# An antibody Fv against an acidic helical face of a UrcA family protein

The most distinctive residue of this site was a glutamate near the end of a helix, contacted by both antibody chains. It belonged to an acidic, largely helical surface of the target, a UrcA family protein from Parvibaculum. Every structure and effect on binding described here was computed, and none was measured.

Target sequence: MRKTMNILAASAFAAGTALSALPAAAAPTPASELSTGDAEELCSRLDEQFQFTMKFKADLPYADKARALHQSGVEKCEGGNPAEGVSDLRQSLKTMYVEPSTL

Starting Fv: VH: EVQLVESGGGLVQPGGSLRLSCAASGFTIGHFDMHWVRQAPGKGLEWVAYIYPGDDDTYYADSVKGRFTISADTSKNTAYLQMNSLRAEDTAVYYCARSIIMERRRRGLLTYWGQGTLVTVSS VL: DIQMTQSPSSLSASVGDRVTITCRASQSISDRLAWYQQKPGKAPKLLIYSASKLYSGVPSRFSGSRSGTDFTLTISSLQPEDFATYYCQQYYSFPFTFGQGTKVEIK

This is the structural model for those sequences.
């Protein structure tokens, strides 16, 4: 019984619209603008975030796509292309509906 | 720019001690595996020690176990090698090196190296 | 401990030659094998990782291959700047170990 179908619930959701304007986290630095050191640090952090996320989302429909993006990102990070790796690691997390960590 | 700068090398008598420092810049060491690798004059490379500063996980080569201690101070962005009970065979250039931690099982790939610092153990 | 046996210990070759250096692991290390180049007075530099993958910025004349526990570094056309000592390294398990090195001299 989780269906809220009366007009009073709609009024509460309208007030929630104002609350949905809470400041989003600052936009992440575009991967192309990261210093090498920052990109490599993000490689490590985003990989750690992916590993944690997979403890809870490994069996969901999007998990295979997220694993493919993560594998691509890891390869780029390890191979000396950390900015491109960060881009793939961010996309992996977004595929799982997770906001990528920032520095 | 990612840089590692070793310091603290020098001449020391057998049985003495030295502390090497590895100052990192361009990245934060808390998210990277740090290593010491040494090279005796005219010889090959020998891995010495490892630390992950995030949880102080450490490993040592048998040749230095019990005498050397690797540590890190993330607030100073610096790794250290405390060398005690030094022997003539410890004479080497000591390199600090870094690996990226990916999947927690890909340790030991040494992507960046410092310039090295010379330790000479001699009477 | 995993021993890495590298051969030859030294070689001389002319500019343009194809050079092959081999490294054998004493047990399985999967693909966890790296190749480094070291020039006199300098720190080693990573060339190849995961046995066969080229690190960023490394010239494409360098390549690596694996057959079981035997690993090969190949320089397809030797250049004057390739005068150096080359090391293999396993990073499969502690303690990480290096081969003895191969000194490449240019005639």
């Amino acid at each position: 019984m989780r269906k809220t179908m009366n007009i009073l619930a709609a009024s509460a959701f309208a007030a929630g619209t104002a609350l949905s304007a809470l400041p989003a986290a600052a936009a992440p630095t575009p991967a192309s603008e990261l210093s090498t050191g920052d990109a490599e640090e993000l490689c490590s952090r985003l990989d750690e975030q992916f590993q944690f996320t997979m403890k809870f989302k490994a069996d969901l429909p999007y998990a295979d796509k997220a694993r493919a993006l993560h594998q691509s990102g890891v390869e780029k990070c390890e191979g000396g292309n950390p900015a491109e790796g960060v881009s793939d690691l961010r996309q992996s997390l977004k595929t799982m509906y997770v906001e990528p960590s920032t520095l | 720019e990612v840089q590692l700068v070793e310091s603290g090398g020098g001449l020391v008598q057998p049985g003495g001690s030295l502390r090497l420092s590895c100052a990192a810049s361009g990245f934060t060491i808390g998210h990277f595996d740090m290593h010491w690798v040494r090279q005796a004059p005219g010889k090959g490379l020998e891995w010495v020690a490892y630390i992950y500063p995030g949880d102080d996980d450490t490993y040592y080569a048998d040749s230095v176990k019990g005498r050397f201690t690797i540590s890190a101070d993330t607030s100073k962005n610096t790794a250290y090698l405390q060398m005690n009970s030094l022997r003539a065979e410890d004479t080497a250039v000591y390199y600090c090196a870094r690996s990226i931690i990916m999947e927690r099982r890909r340790r030991g790939l040494l992507t960046y190296w410092g310039q090295g610092t010379l330790v000479t153990v001699s009477s | 401990d995993i021993q890495m046996t590298q051969s030859p210990s030294s070689l001389s070759a002319s500019v343009g030659d194809r050079v092959t250096i081999t490294c054998r692991a004493s047990q399985s290390i999967s693909d966890r094998l790296a190749w480094y180049q070291q020039k006199p007075g300098k720190a080693p530099k990573l060339l190849i990782y995961s046995a066969s993958k080229l690190y960023s910025g490394v010239p494409s004349r360098f390549s690596g291959s694996r057959s079981g526990t035997d690993f090969t570094l190949t320089i397809s056309s030797l250049q004057p700047e390739d005068f150096a000592t080359y090391y293999c390294q396993q990073y499969y398990s502690f303690p990480f170990t290096f081969g003895q090195g191969t000194k490449v001299e240019i005639k």

HC and LC mark the antibody's heavy and light chains, each numbered sequentially. In the starting model, CDR-H3 reached that glutamate, target Glu78, while CDR-L2 lay along the adjoining Gly79 and Gly80. CDR-H1 faced target Glu40 and Glu41. Each mutant was made from and compared with the template, the best design up to that point.

## CDR-L2 and CDR-H1

Taken on its own, LC p.Leu54Trp appeared to disfavor binding strongly in the prediction. The leucine had only grazed target Gly79, and the mutant could not be placed reliably. So little contact offered no direct explanation, though an indole might have disturbed the loop carrying LC Tyr55 and Ser56.

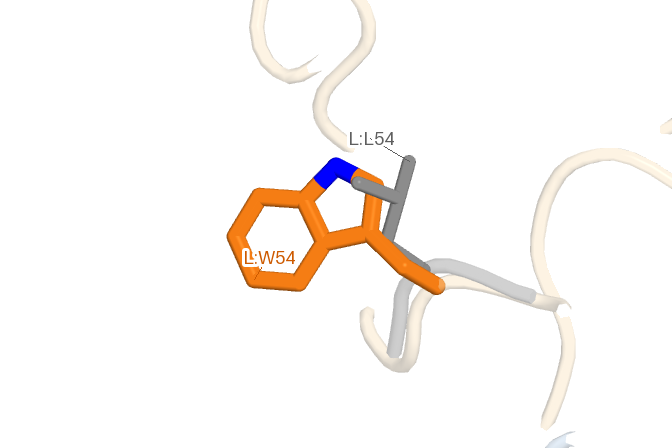
LC p.Leu54Trp overlaid on the template's pose, with the old side chain gray and the new one orange; target residues, blue in these close-ups, are too distant to appear. Throughout, dashed lines are the polar contacts of just the one model drawn; only those that persist from model to model count as bonds in the text.

For HC p.Phe32Tyr, the predicted outcome was a large loss of affinity. The phenyl ring had rested against target Glu40 and Glu41, and the tyrosine mutant had no dependable binding mode. Perhaps the added hydroxyl had no room, or lost its water without finding a partner.

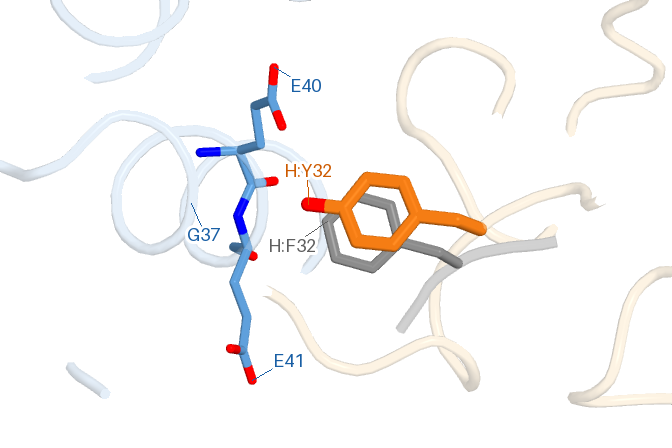
HC p.Phe32Tyr with target Gly37, Glu40 and Glu41.

The binder was altered by LC p.Leu54Ile, and its modelled grip loosened. The light touch on target Gly79 gave way to an uncertain placement. Isoleucine keeps leucine's size but branches nearer the backbone, which suggested that shape mattered within the loop.

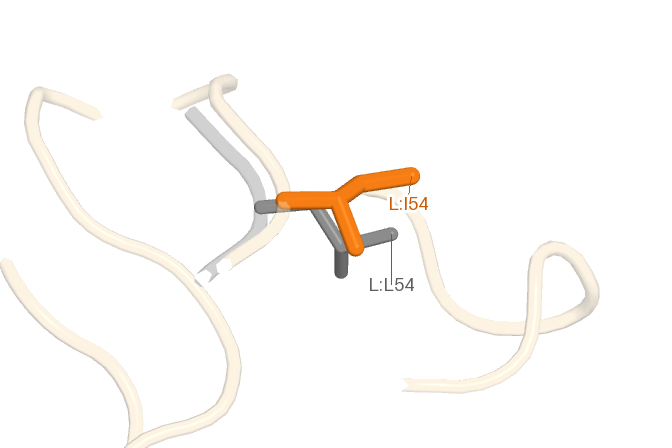
LC p.Leu54Ile, with no target residue near enough to draw.

By itself, LC p.Leu54Tyr was computed to disfavor binding heavily, again leaving no trustworthy pose. Both aromatics had now fared worse than isoleucine. I would infer that the leucine, despite its marginal contact with target Gly79, helped to set the shape of CDR-L2.

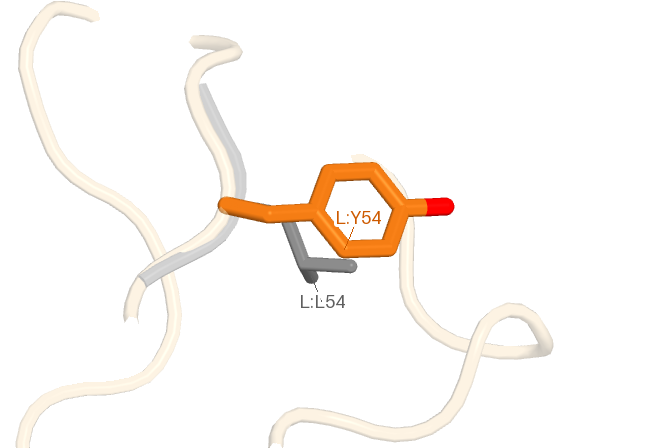
LC p.Leu54Tyr overlaid on the template's pose, with no target residue in range.

With HC p.Phe32Val, the prediction was a steep fall in affinity, and the complex became poorly defined. Valine kept the hydrophobic character but probably lacked the reach and flat face to cover target Glu40 and Glu41.

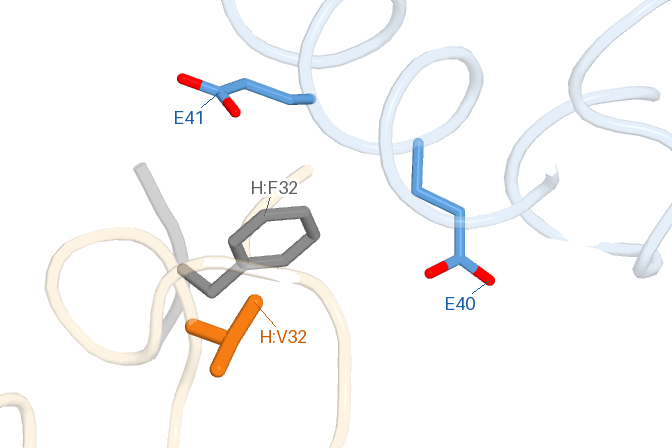
HC p.Phe32Val beside target Glu40 and Glu41.

## Around target Glu78 and Glu40

Introducing HC p.Arg106Leu greatly weakened the predicted hold on the target. The arginine had both lain against target Glu78 and formed a salt bridge with it. Leucine could offer only nonpolar contact, and no reliable pose emerged.

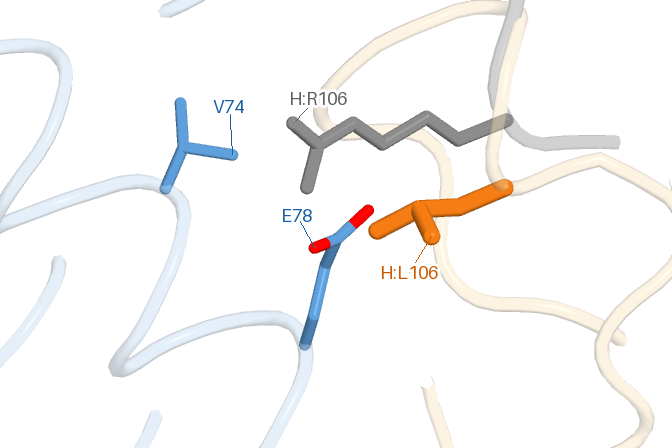
HC p.Arg106Leu overlaid on the template's pose, near target Val74 and Glu78.

Considered alone, HC p.Phe32His appeared strongly unfavorable for modelled binding. The mutant's position on the target was unresolved. Histidine retained a flat ring, but a smaller and more polar one, so aromaticity alone did not seem to reproduce the fit against target Glu40 and Glu41.

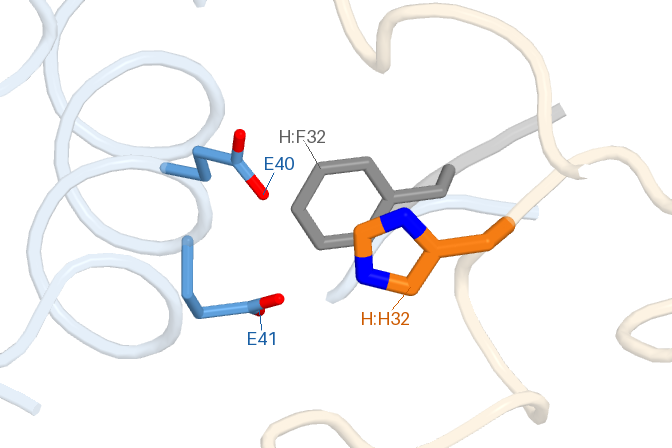
HC p.Phe32His facing target Glu40 and Glu41.

For HC p.Arg106Tyr, the computed result was a major loss of affinity, with no convincing complex. Tyrosine could in principle donate a hydrogen bond to target Glu78, but it could not replace the arginine's charge.

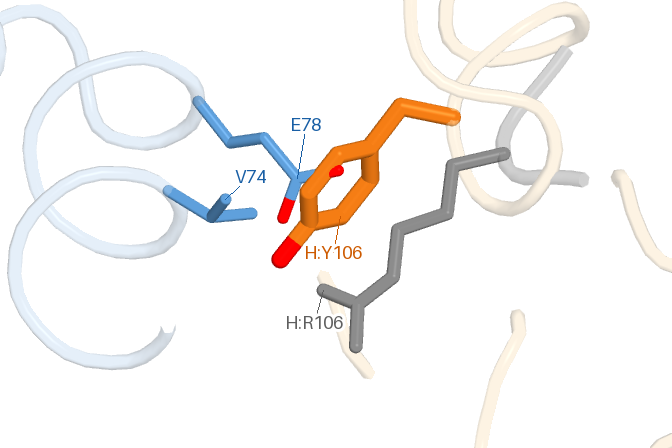
HC p.Arg106Tyr overlaid on the template's pose, with target Val74 and Glu78.

The binder next carried HC p.Tyr112Phe, which loosened its predicted grip. The tyrosine had contacted target Glu40 and hydrogen-bonded to it, whereas the mutant could not be docked with certainty. Since only the hydroxyl was removed, that bond was the likely cost.

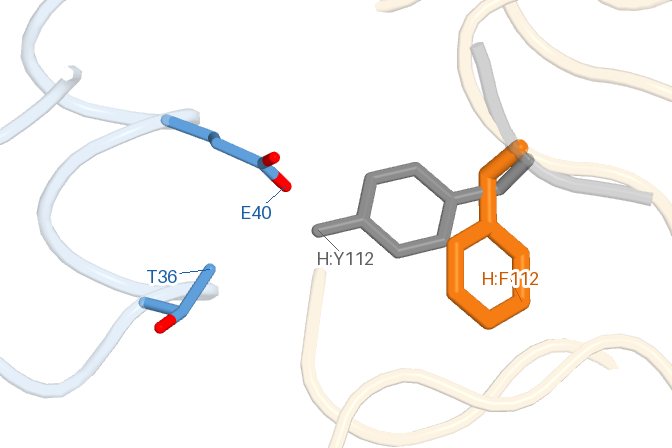
HC p.Tyr112Phe with target Thr36 and Glu40.

In isolation, HC p.Arg106Thr was predicted to disfavor binding sharply and left the pose in doubt. Threonine is short and neutral, a poor stand-in for the arginine at target Glu78. Aliphatic, aromatic and small polar replacements had all cost heavily, pointing to the salt bridge as their common loss.

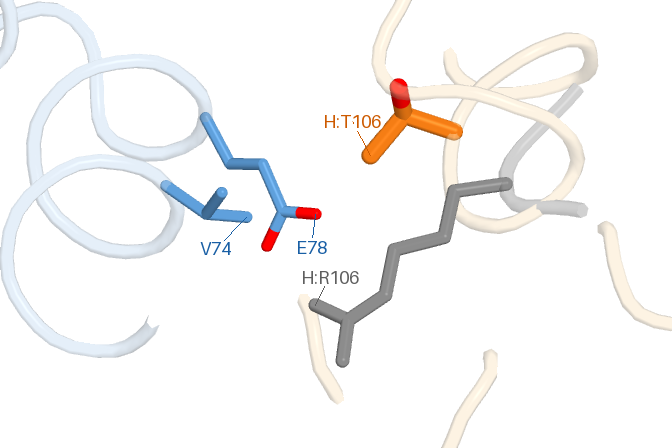
HC p.Arg106Thr near target Val74 and Glu78.

## The rim of the interface

For HC p.Gly54Lys, the predicted outcome was a gain of affinity. This CDR-H2 glycine had made no persistent contact with the target, while the lysine formed a salt bridge with target Glu48. A long, flexible cation apparently recruited an unused carboxylate without sacrificing an existing side chain. This mutant became the template.

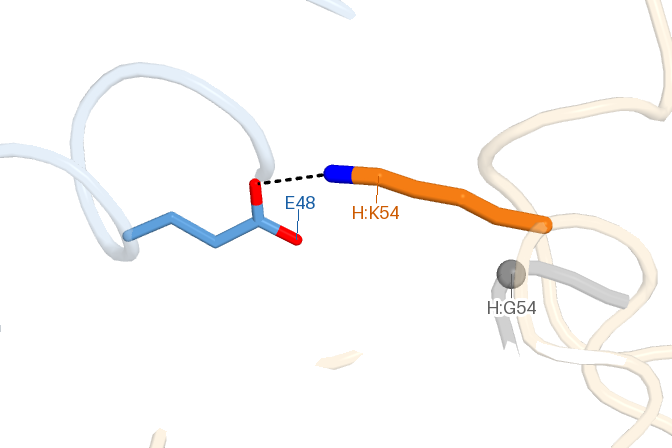
HC p.Gly54Lys with target Glu48.

The new template was altered by LC p.Tyr55Gln, and its modelled grip slackened considerably. The ring had covered target Gly79 and Gly80, and without it the placement was unreliable. Glycines leave the backbone exposed to a flat aromatic face, which a flexible amide probably could not imitate.

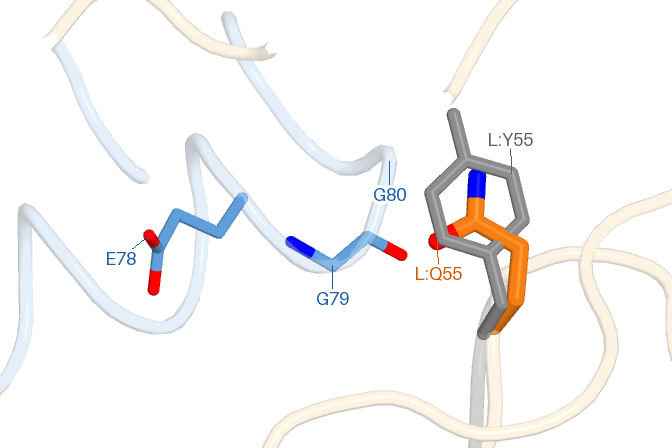
LC p.Tyr55Gln overlaid on the template's pose, beside target Glu78, Gly79 and Gly80.

On its own, HC p.Thr111Lys appeared to disfavor binding severely in the calculation. The threonine had no lasting target contact, and the lysine mutant found no well-defined pose. The contacts did not explain this, but added positive charge was evidently not enough, even on an acidic surface.

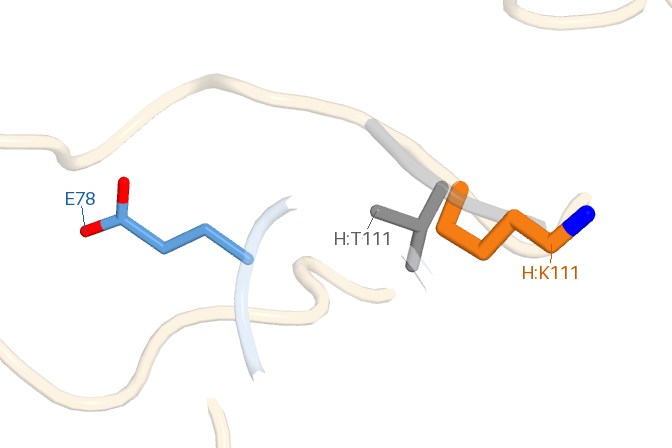
HC p.Thr111Lys with target Glu78.

With HC p.Thr111Arg, the prediction was a loss of affinity, smaller than with lysine. The arginine gained no stable partner. Meanwhile HC His31 lost contact with target Glu41, and HC Glu103 lost both its backbone hydrogen bond to target Asp47 and its contact with target His70. Either long cation may have unsettled the base of CDR-H3.

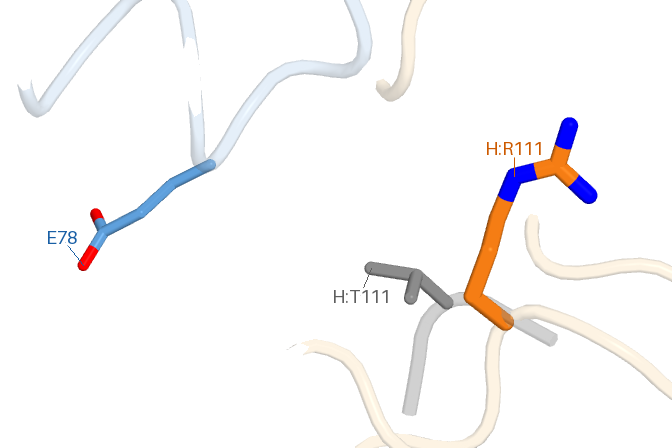
HC p.Thr111Arg with target Glu78.

## The CDR-H3 seat and the CDR-H1 flank

The binder was changed by HC p.Met102Phe, and its predicted grip tightened greatly. Phenylalanine met the same target residues as methionine had: Cys43, Asp47, Val74, Cys77 and Glu78. HC Leu109 also came into contact with target Glu78. The broader, stiffer ring probably filled this partly hydrophobic seat between the helices more completely. The substitution joined HC p.Gly54Lys in the template.

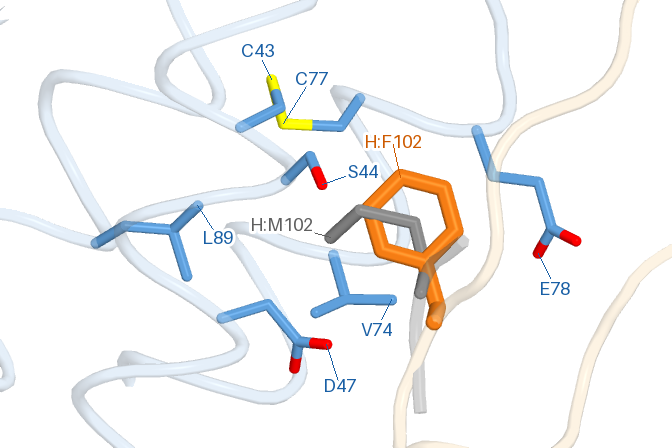
HC p.Met102Phe among target Cys43, Ser44, Asp47, Val74, Cys77, Glu78 and Leu89.

Added to that template, HC p.Phe32Lys was computed to disfavor binding strongly. The lysine traded the ring's contacts for a salt bridge with target Glu41, and the pose shifted. HC Ile100 now touched target Glu78, and LC Ser56 hydrogen-bonded to target Asn81 and the Gly80 backbone. However, HC Lys54 lost its bridge to target Glu48, and HC Glu103 parted from target Asp47 and His70. As with the earlier replacements, phenylalanine's particular fit seemed to be what was missing.

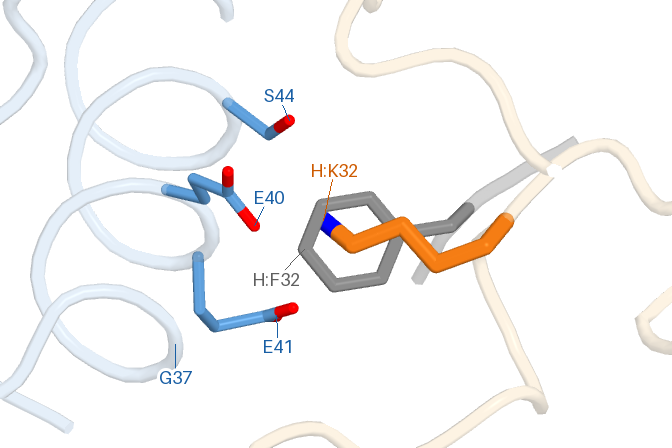
HC p.Phe32Lys with target Gly37, Glu40, Glu41 and Ser44.

For HC p.Glu103Gly, the predicted outcome was a large drop in affinity. The glutamate had contacted target His70 and bonded through its backbone to target Asp47, and glycine kept neither interaction. HC Leu109 also left target Glu78 and LC Lys53 stopped resting against target Glu75, although LC Ser56 gained a hydrogen bond to the target's Gly80 backbone. Losing even the main-chain bond suggested that glycine had made the loop too mobile.

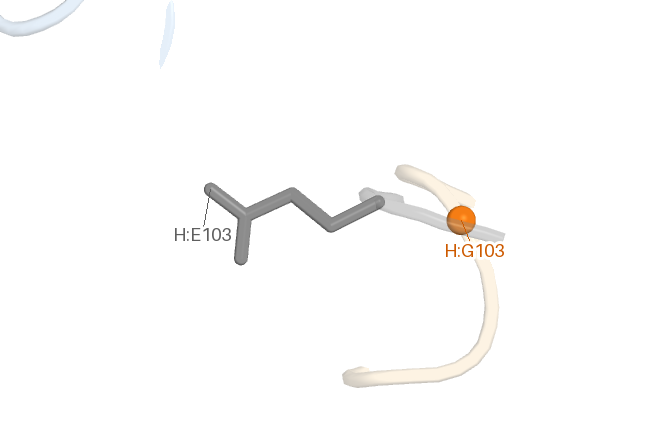
HC p.Glu103Gly with the template overlaid on the mutant's pose and no target residue close enough to draw.

## What the target asked of a binder

The best design was HC p.Gly54Lys + p.Met102Phe. Its predicted binding was far better than that of the starting Fv, and its interface was modelled with confidence.

Final Fv: VH: EVQLVESGGGLVQPGGSLRLSCAASGFTIGHFDMHWVRQAPGKGLEWVAYIYPKDDDTYYADSVKGRFTISADTSKNTAYLQMNSLRAEDTAVYYCARSIIFERRRRGLLTYWGQGTLVTVSS VL: DIQMTQSPSSLSASVGDRVTITCRASQSISDRLAWYQQKPGKAPKLLIYSASKLYSGVPSRFSGSRSGTDFTLTISSLQPEDFATYYCQQYYSFPFTFGQGTKVEIK

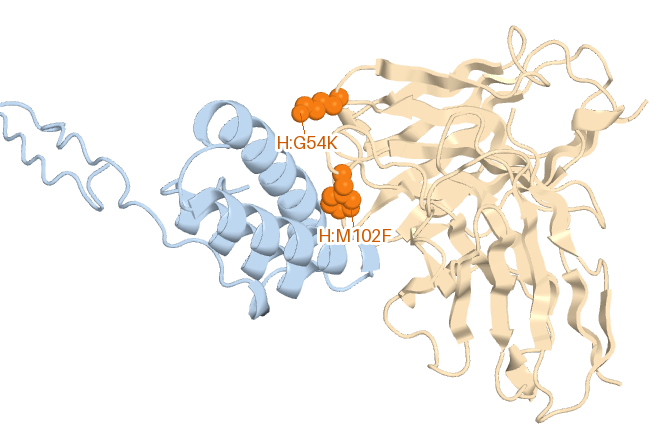
The final complex, with the target pale blue, the binder pale orange and the changed side chains as orange spheres.

The predictions favored a hydrophobic anchor surrounded by well-placed polar groups. Phenylalanine at HC 102 suited the seat around target Cys43, Val74 and Cys77. Long cations suited positions within reach of a carboxylate: HC Lys54 for target Glu48, and HC Arg106 for target Glu78. The bridges from HC Arg98 to target Glu40 and from LC Lys53 to target Glu75 followed that pattern, although neither was tested.

They also favored keeping phenylalanine at HC 32 against target Glu40 and Glu41, the hydroxyl of HC Tyr112 for target Glu40, and the ring of LC Tyr55 over the target's glycines. HC Glu103 was preferred to glycine, despite the acidic surroundings.

The changes to avoid, on these predictions, were neutral replacements for HC Arg106, cations at HC 111, and aromatic or beta-branched replacements for LC Leu54. Residues that scarcely met the target were not necessarily free to vary, and a new salt bridge paid off only where the existing fit survived.